# Mutating a nanobody against a Campylobacter DUF4406 protein

The target is a DUF4406 domain-containing protein from Campylobacter: MRIYIASPYEAMLKKGFSLDEVINEAKKGIKKAKNRFSGDDYIFFSPVIEFGKEHKDMPRDEVMNLCFKELSMCNIIYIPNLIQSKNSDGIKAEMEYAKNNSIKIISEI

The starting nanobody, numbered sequentially along its chain: QVQLQESGGGLVQAGGSLRLSCAASGNTSGINYMGWYRQAPGKEREFVAGIWGGITNYADSVKGRFTISRDNAKNTVYLQMNSLKPEDTAVYYCAAFKYRERKFYWGQGTQVTVSS

This is the structural model for those sequences.
């Protein structure tokens, strides 16, 4: 079962957080996901960990397209309560997509 | 605010081909995603193929047989369906998504019937 771990990116950067702080917040999200979804049957995907540093210079719409393609392959979107998660337009868009694509939403926000 | 019009459905023999088209009209700026879904009688609607910019994704049941493509200038998405099987019989729906506005749009559907 594949789990997409939603994590703020632009919402934190706009508040003055560094890319390293965004990445550290995503690592907290992964830890929360592993505590919430225990066992060997889960594959976790963090878009910020996978794309955030190596794609920092890519146009934002292109990165979001990659994120949504990955979300499309997941069974669950998990939304931990992280810094700026409640204010993230990206997370809200991911939730709307999940609603229309039968992806289970498990949200702490 | 966005209207989706499917076309190209119909009756075809197993092993045959069809090409579906879906034209988006209205306020089409900001459409990031277009995709195809299908619903057979008594079943839930299922994902068939989608395209994000130039990035494509396919359901396992159609990989190698179906090809999605998009003409951004016309805001039109196509589904080329080859090697059709009776199991592909369904109403095919077009969808569009604007991620910045969080708006998901559905077409009215077009019937595809594959006879043996």
């Amino acid at each position: 079962m594949r789990i997409y771990i939603a994590s703020p990116y632009e919402a934190m950067l706009k508040k003055g957080f560094s890319l390293d702080e965004v990445i550290n917040e995503a690592k907290k999200g992964i830890k929360k996901a592993k505590n919430r979804f225990s066992g060997d049957d889960y594959i976790f995907f963090s878009p910020v960990i996978e794309f955030g540093k190596e794609h920092k210079d890519m146009p934002r719409d292109e990165v979001m397209n990659l994120c949504f393609k990955e979300l499309s392959m997941c069974n669950i979107i998990y939304i931990p309560n992280l810094i700026q998660s409640k204010n993230s337009d990206g997370i809200k868009a991911e939730m709307e997509y999940a609603k229309n694509n039968s992806i289970k939403i498990i949200s702490e926000i | 605010q966005v209207q989706l019009q499917e076309s190209g459905g119909g009756l075809v023999q197993a092993g045959g081909s069809l090409r579906l088209s879906c034209a988006a009209s209205g306020n089409t700026s900001g459409i990031n995603y277009m995709g195809w879904y299908r619903q057979a009688p008594g079943k839930e609607r299922e994902f068939v193929a989608g395209i994000w910019g130039g990035i494509t994704n396919y359901a396992d049941s159609v990989k190698g047989r179906f090809t999605i493509s998009r003409d951004n200038a016309k805001n039109t998405v196509y589904l080329q369906m080859n090697s059709l099987k009776p199991e592909d019989t369904a109403v095919y729906y077009c969808a569009a998504f604007k991620y910045r506005e969080r708006k998901f749009y559905w077409g009215q559907g077009t019937q595809v019937t594959v006879s043996s």

All structures and outcomes here come from computation, and no affinity has been measured.

Trial 1. The binder mutations p.Trp52Phe/p.Ile55Trp/p.Phe104Asp rank far worse than the starting design, the first reference. Originally, CDR2 residues Trp52 and Ile55 both meet target Asn65 and Lys69, while Phe104 in CDR3 rests against target Tyr97 and Asn100. The variant cannot be placed reliably. Putting a charge where a ring met a ring may be costly, although the mutations cannot be judged separately.

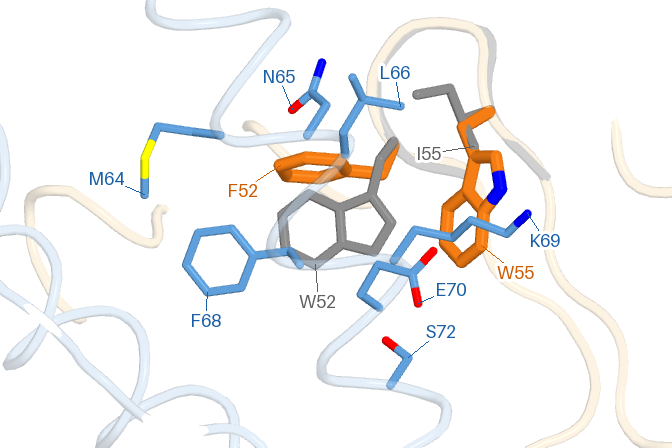
Mutations p.Trp52Phe/p.Ile55Trp overlaid on the reference pose near target Asn65, Leu66 and Lys69, with old side chains gray, new ones orange and target residues blue. Throughout, dashed lines are the polar contacts of just the one model drawn; the text counts only contacts that most of the models share.

Trial 2. With p.Tyr33Trp/p.Phe97Tyr, the predicted effect is strongly negative. In the reference, CDR1's Tyr33 touches target Tyr97, and the binder's own Phe97, in CDR3, nestles among target Phe68, Ala93, Glu96 and Tyr97. No dependable pose emerges, perhaps because this largely nonpolar patch cannot accommodate a larger ring or an added hydroxyl.

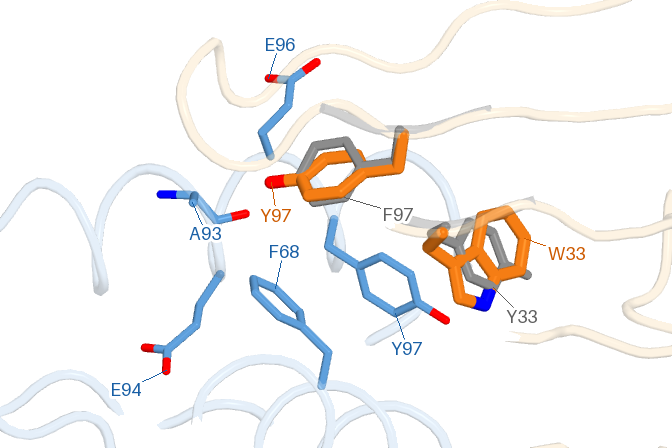
Mutations p.Tyr33Trp/p.Phe97Tyr overlaid on the reference pose near target Phe68, Ala93 and Tyr97.

Trial 3. The combination p.Gly53Tyr/p.Arg102Leu/p.Phe104Ala is heavily disfavored by the calculation. Binder Gly53 in CDR2 only grazes target Asn65, and Arg102 in CDR3 lies near the similarly charged target Lys92. Leucine removes that possible repulsion, but alanine strips away the ring at 104, and the complex becomes uncertain.

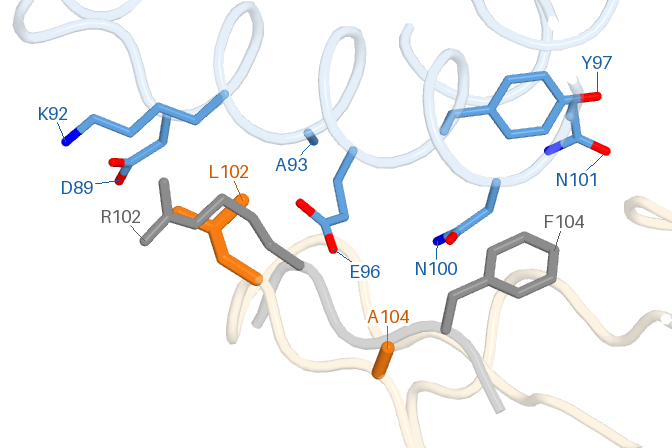
Mutations p.Arg102Leu/p.Phe104Ala beside target Lys92, Glu96, Tyr97 and Asn100.

Trial 4. The variant p.Trp52Asn/p.Gly53Tyr/p.Phe104Tyr is a much poorer predicted binder. It settles on a different surface, where binder Asn52 hydrogen-bonds to the backbone of target Phe44, Tyr53 to Glu50 and the Ser46 backbone, and Tyr104 touches Ile43. Losing tryptophan's broad contact with target Phe68 and Tyr97 may help dislodge it, and the new bonds evidently do not compensate.

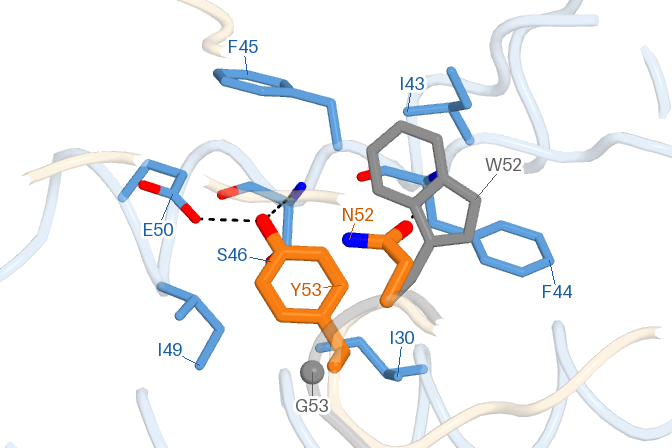
Mutations p.Trp52Asn/p.Gly53Tyr near target Phe44, Ser46 and Glu50, with the reference binder overlaid on the variant's pose.

Trial 5. In CDR3, p.Tyr99Pro/p.Arg100Gly is predicted to impair binding severely. Binder Tyr99 had hydrogen-bonded to target Asp61 and leaned against Met64 and Phe68, while Arg100 formed a salt bridge with Asp61. Proline and glycine can reproduce neither polar interaction and may also reshape the loop. The resulting pose is unreliable.

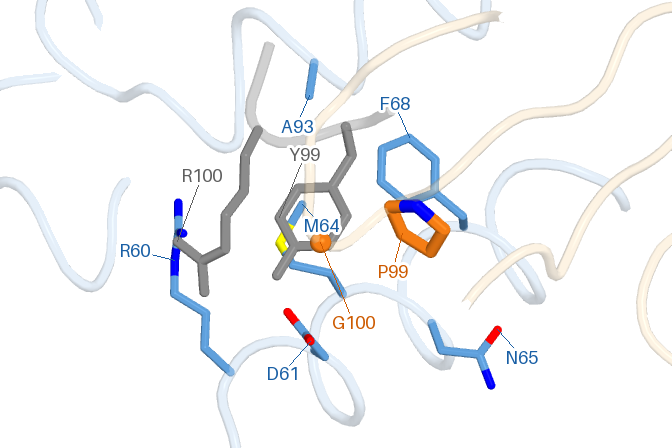
Mutations p.Tyr99Pro/p.Arg100Gly beside target Asp61, Met64 and Phe68.

Trial 6. The pair p.Ile55Tyr/p.Arg102Tyr ranks better and becomes the reference. Binder Tyr55 retains isoleucine's contacts with target Asn65, Leu66 and Lys69. Tyr102 still lies along target Lys92, Ala93 and Glu96, now without a positive charge, and adds a hydrogen bond to Asp89. A neutral ring with a hydroxyl plausibly suits this mixed-charge surface, though either mutation could supply the gain.

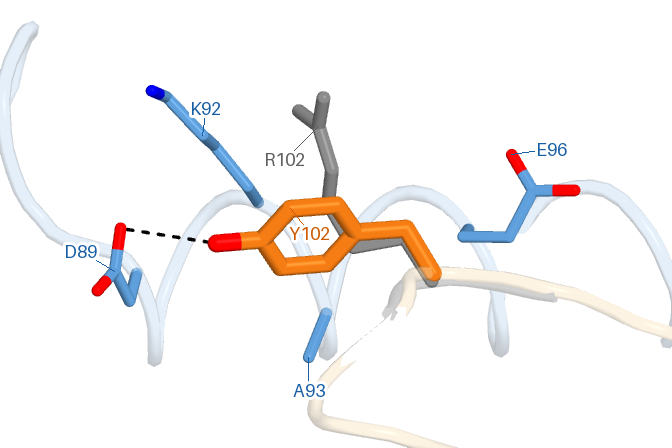
Mutation p.Arg102Tyr beside target Asp89, Lys92, Ala93 and Glu96.

Trial 7. For p.Arg100Leu/p.Tyr102Leu/p.Phe104Leu, the predicted effect is sharply negative. These CDR3 leucines can form neither the salt bridge to target Asp61 nor the hydrogen bond to Asp89, and no ring remains at 104 to face target Tyr97. The binder's placement is uncertain, suggesting that hydrophobicity alone is insufficient here.

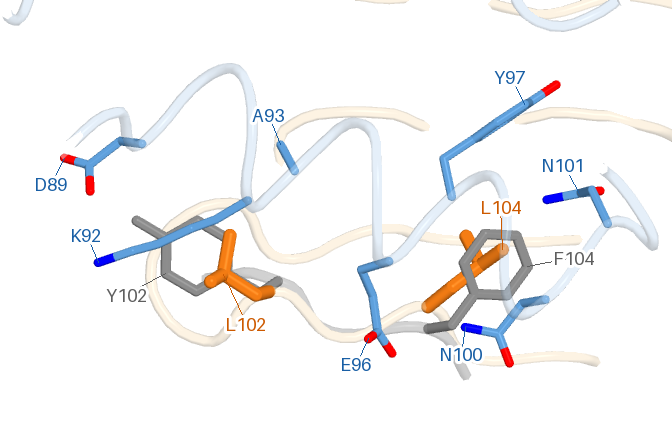
Mutations p.Tyr102Leu/p.Phe104Leu beside target Asp89, Lys92, Tyr97 and Asn100.

Trial 8. Introducing p.Tyr102Ser/p.Phe104Asn gives a far poorer predicted binder. The original rings cover the target from Asp89 to Asn100. Their small polar replacements probably cannot reach or bury as much surface, and no trustworthy complex is obtained.

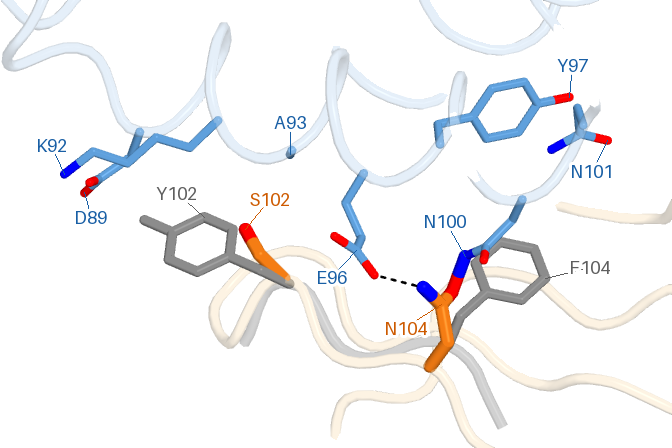
Mutations p.Tyr102Ser/p.Phe104Asn beside target Asp89, Ala93, Tyr97 and Asn100.

Trial 9. The calculation strongly disfavors p.Tyr55Arg/p.Phe104Pro. Arginine puts a positive charge where binder Tyr55 touched target Lys69, while proline removes the ring against target Tyr97 and constrains the backbone. Either could hurt, but the pose is too doubtful to tell.

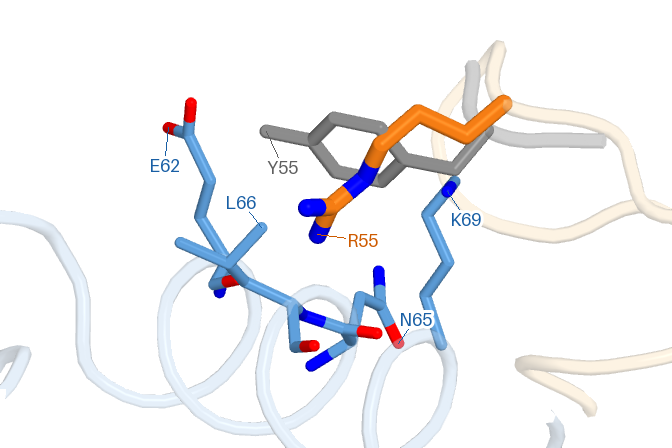
Mutation p.Tyr55Arg overlaid on the reference pose near target Glu62, Leu66 and Lys69.

Trial 10. With p.Tyr55Trp/p.Phe104Thr, the design ranks worse. Binder Trp55 leaves target Asn65 and Leu66, touching Lys69 and Ser72 instead. Thr104 hydrogen-bonds to target Glu96 and Asn100 but gives up Tyr97. Binder Trp52, Asn57 and Tyr102 lose contacts too, so the new bonds apparently fail to offset a looser fit.

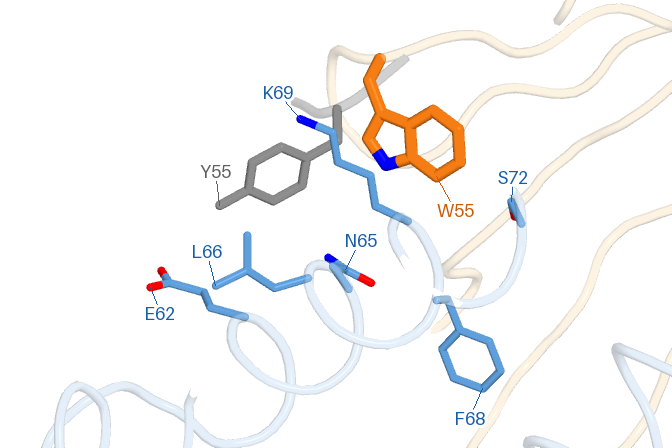
Mutation p.Tyr55Trp beside target Asn65, Leu66, Lys69 and Ser72.

Trial 11. The pair p.Tyr33Thr/p.Trp52Phe is predicted to improve binding and is carried forward. Binder Phe52 keeps tryptophan's contacts with target Asn65, Phe68, Lys69 and Tyr97, and adds Ser72. Thr33 loses target Tyr97 and makes only glancing contact, while Tyr55 parts from Asn65. The smaller ring at 52 may seat more comfortably, but its contribution is not isolated.

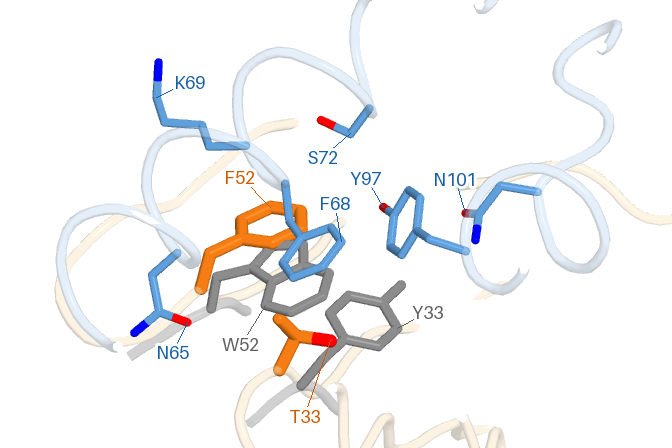
Mutations p.Tyr33Thr/p.Trp52Phe beside target Asn65, Phe68, Ser72 and Tyr97.

Trial 12. The predicted effect of p.Tyr55Ile/p.Lys103Gln is negative. In the current reference, binder Tyr55 hydrogen-bonds to target Glu62. Isoleucine preserves contact with Leu66 and Lys69 but cannot make that bond. CDR3 position 103 has no persistent target contact before or after, making the change at 55 the likelier cause.

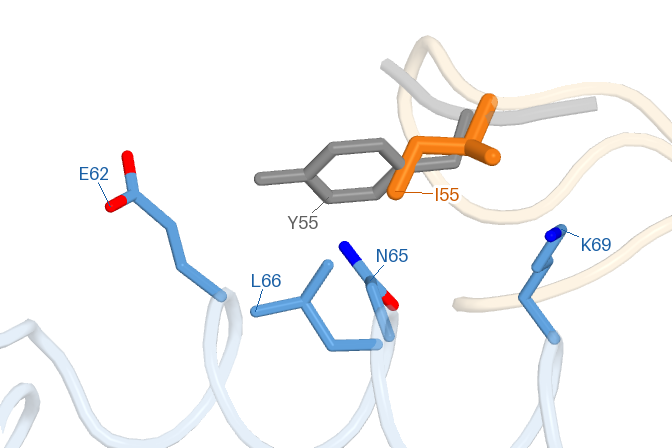
Mutation p.Tyr55Ile beside target Glu62, Leu66 and Lys69.

Trial 13. The variant p.Phe52Leu/p.Tyr55His ranks far worse. Binder Leu52 no longer reaches target Ser72 or Tyr97, and His55 retains only Leu66. Elsewhere, binder Tyr99 lets go of target Asp61 and Asn57 of Met73, despite added contacts from Phe97 and Tyr102. Leucine may be a poor substitute for a flat ring at this aromatic patch.

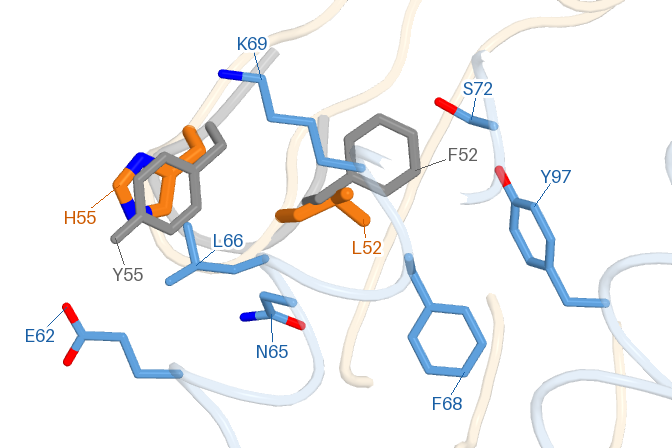
Mutations p.Phe52Leu/p.Tyr55His beside target Leu66, Phe68, Lys69 and Tyr97.

Trial 14. The calculation favors p.Thr33Tyr/p.Asn57Leu/p.Arg100Lys, which becomes the reference. Restored Tyr33 again meets target Tyr97. In CDR2, Leu57 gives up asparagine's hydrogen bond to target Ser72 but fits against Lys69, Ser72 and Met73, where methionine and lysine's carbon chain plausibly suit a nonpolar partner. Lys100 loses the salt bridge to target Asp61, and binder Tyr99 switches its hydrogen bond from Asp61 to Asn65. Better packing may outweigh these losses, with the credit unresolved among the mutations.

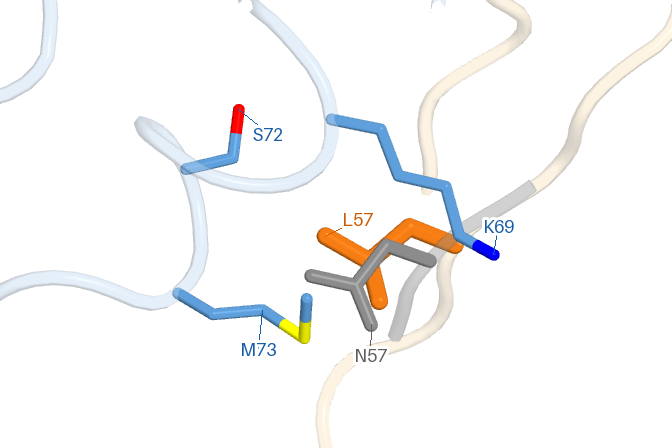
Mutation p.Asn57Leu beside target Lys69, Ser72 and Met73.

Trial 15. A much poorer predicted binder results from p.Phe52Ile/p.Phe97Leu. Binder Ile52 loses target Lys69, and Leu97 loses Ala93 and Glu96. The nanobody shifts, pulling Leu57 away from target Lys69 and Met73. Both replacements remain hydrophobic, so the rings' size and shape probably matter.

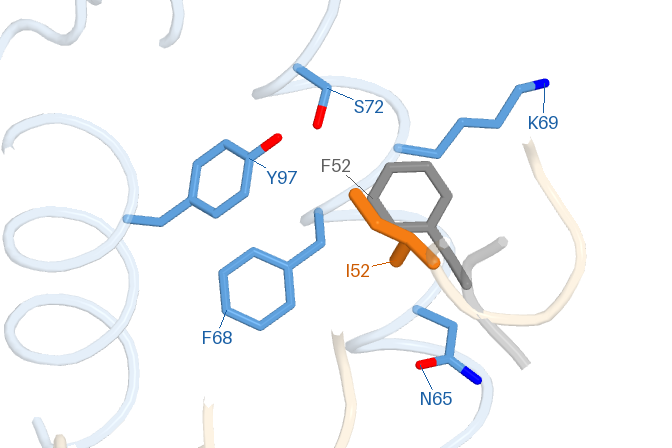
Mutation p.Phe52Ile beside target Asn65, Phe68, Lys69 and Tyr97.

Trial 16. The pair p.Tyr99Ser/p.Phe104Tyr is predicted to impair binding greatly, leaving no reliable pose. Serine is probably too short to cover target Met64 and Phe68 while bonding to Asn65, as binder Tyr99 does. The added hydroxyl at 104, near target Tyr97 and Asn100, could also contribute.

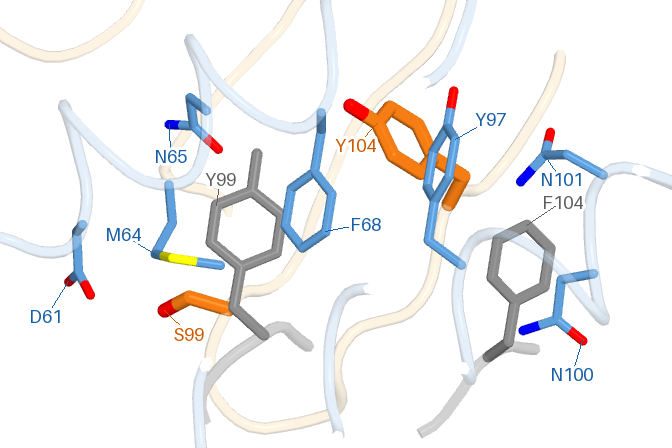
Mutations p.Tyr99Ser/p.Phe104Tyr beside target Met64, Asn65, Phe68 and Tyr97.

Trial 17. With p.Tyr55His/p.Tyr102Arg, the predicted effect is about neutral, and the reference stays. Binder His55 trades contact with target Asn65 for a hydrogen bond to Glu62, keeping Leu66, and the Thr56 backbone bonds to target Lys69. Arg102 replaces tyrosine's hydrogen bond to target Asp89 with a salt bridge. These exchanges seem to balance, so arginine's proximity to target Lys92 need not be prohibitive.

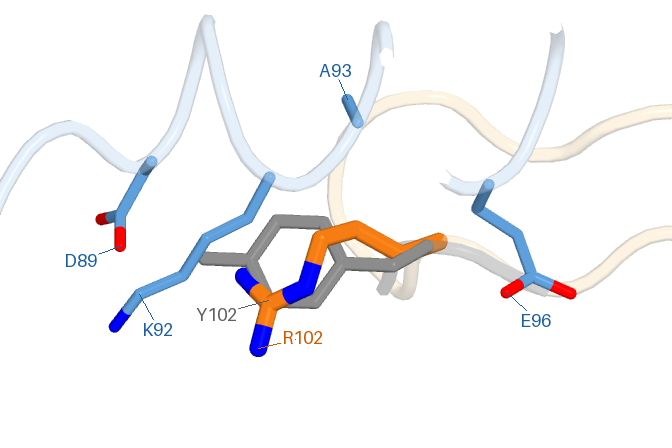
Mutation p.Tyr102Arg beside target Asp89, Lys92 and Ala93.

The best design comes from trial 14 and carries p.Trp52Phe/p.Ile55Tyr/p.Asn57Leu/p.Arg100Lys/p.Arg102Tyr. It ranks far better than the start and has a confidently predicted interface: QVQLQESGGGLVQAGGSLRLSCAASGNTSGINYMGWYRQAPGKEREFVAGIFGGYTLYADSVKGRFTISRDNAKNTVYLQMNSLKPEDTAVYYCAAFKYKEYKFYWGQGTQVTVSS

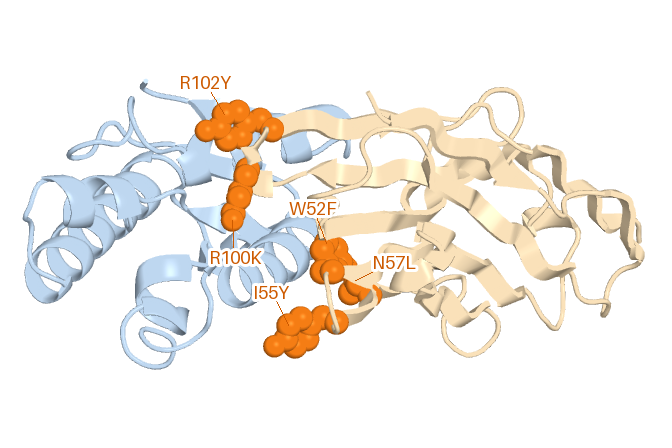
The final complex, with the target pale blue, the binder pale orange and side chains that differ from the start as orange spheres.

The predictions favor aromatic coverage of the target's helical face around Phe68 and Tyr97, supplied by phenylalanines at binder positions 52, 97 and 104 and supported by Tyr33. Tyr99 adds a ring against target Met64 and Phe68 and a hydrogen bond to Asn65. Framework residues Tyr37 and Trp106, never varied, hydrogen-bond to target Asn101 and Asn100, respectively.

The edges appear more tolerant. Binder position 55 suits tyrosine near target Leu66 and Glu62, position 57 accepts leucine against Met73, and position 102 suits a long hydrogen-bond donor that reaches Asp89. Histidine at 55 with arginine at 102 does about as well, and the salt bridge from position 100 appears dispensable.

The predictions argue against removing the rings at binder positions 52, 97, 99 and 104, or trading their packing for new hydrogen bonds. Every variant that changes Phe104 ranks worse, even with tyrosine. Because mutations always come in combination, these preferences remain inferences about the individual positions.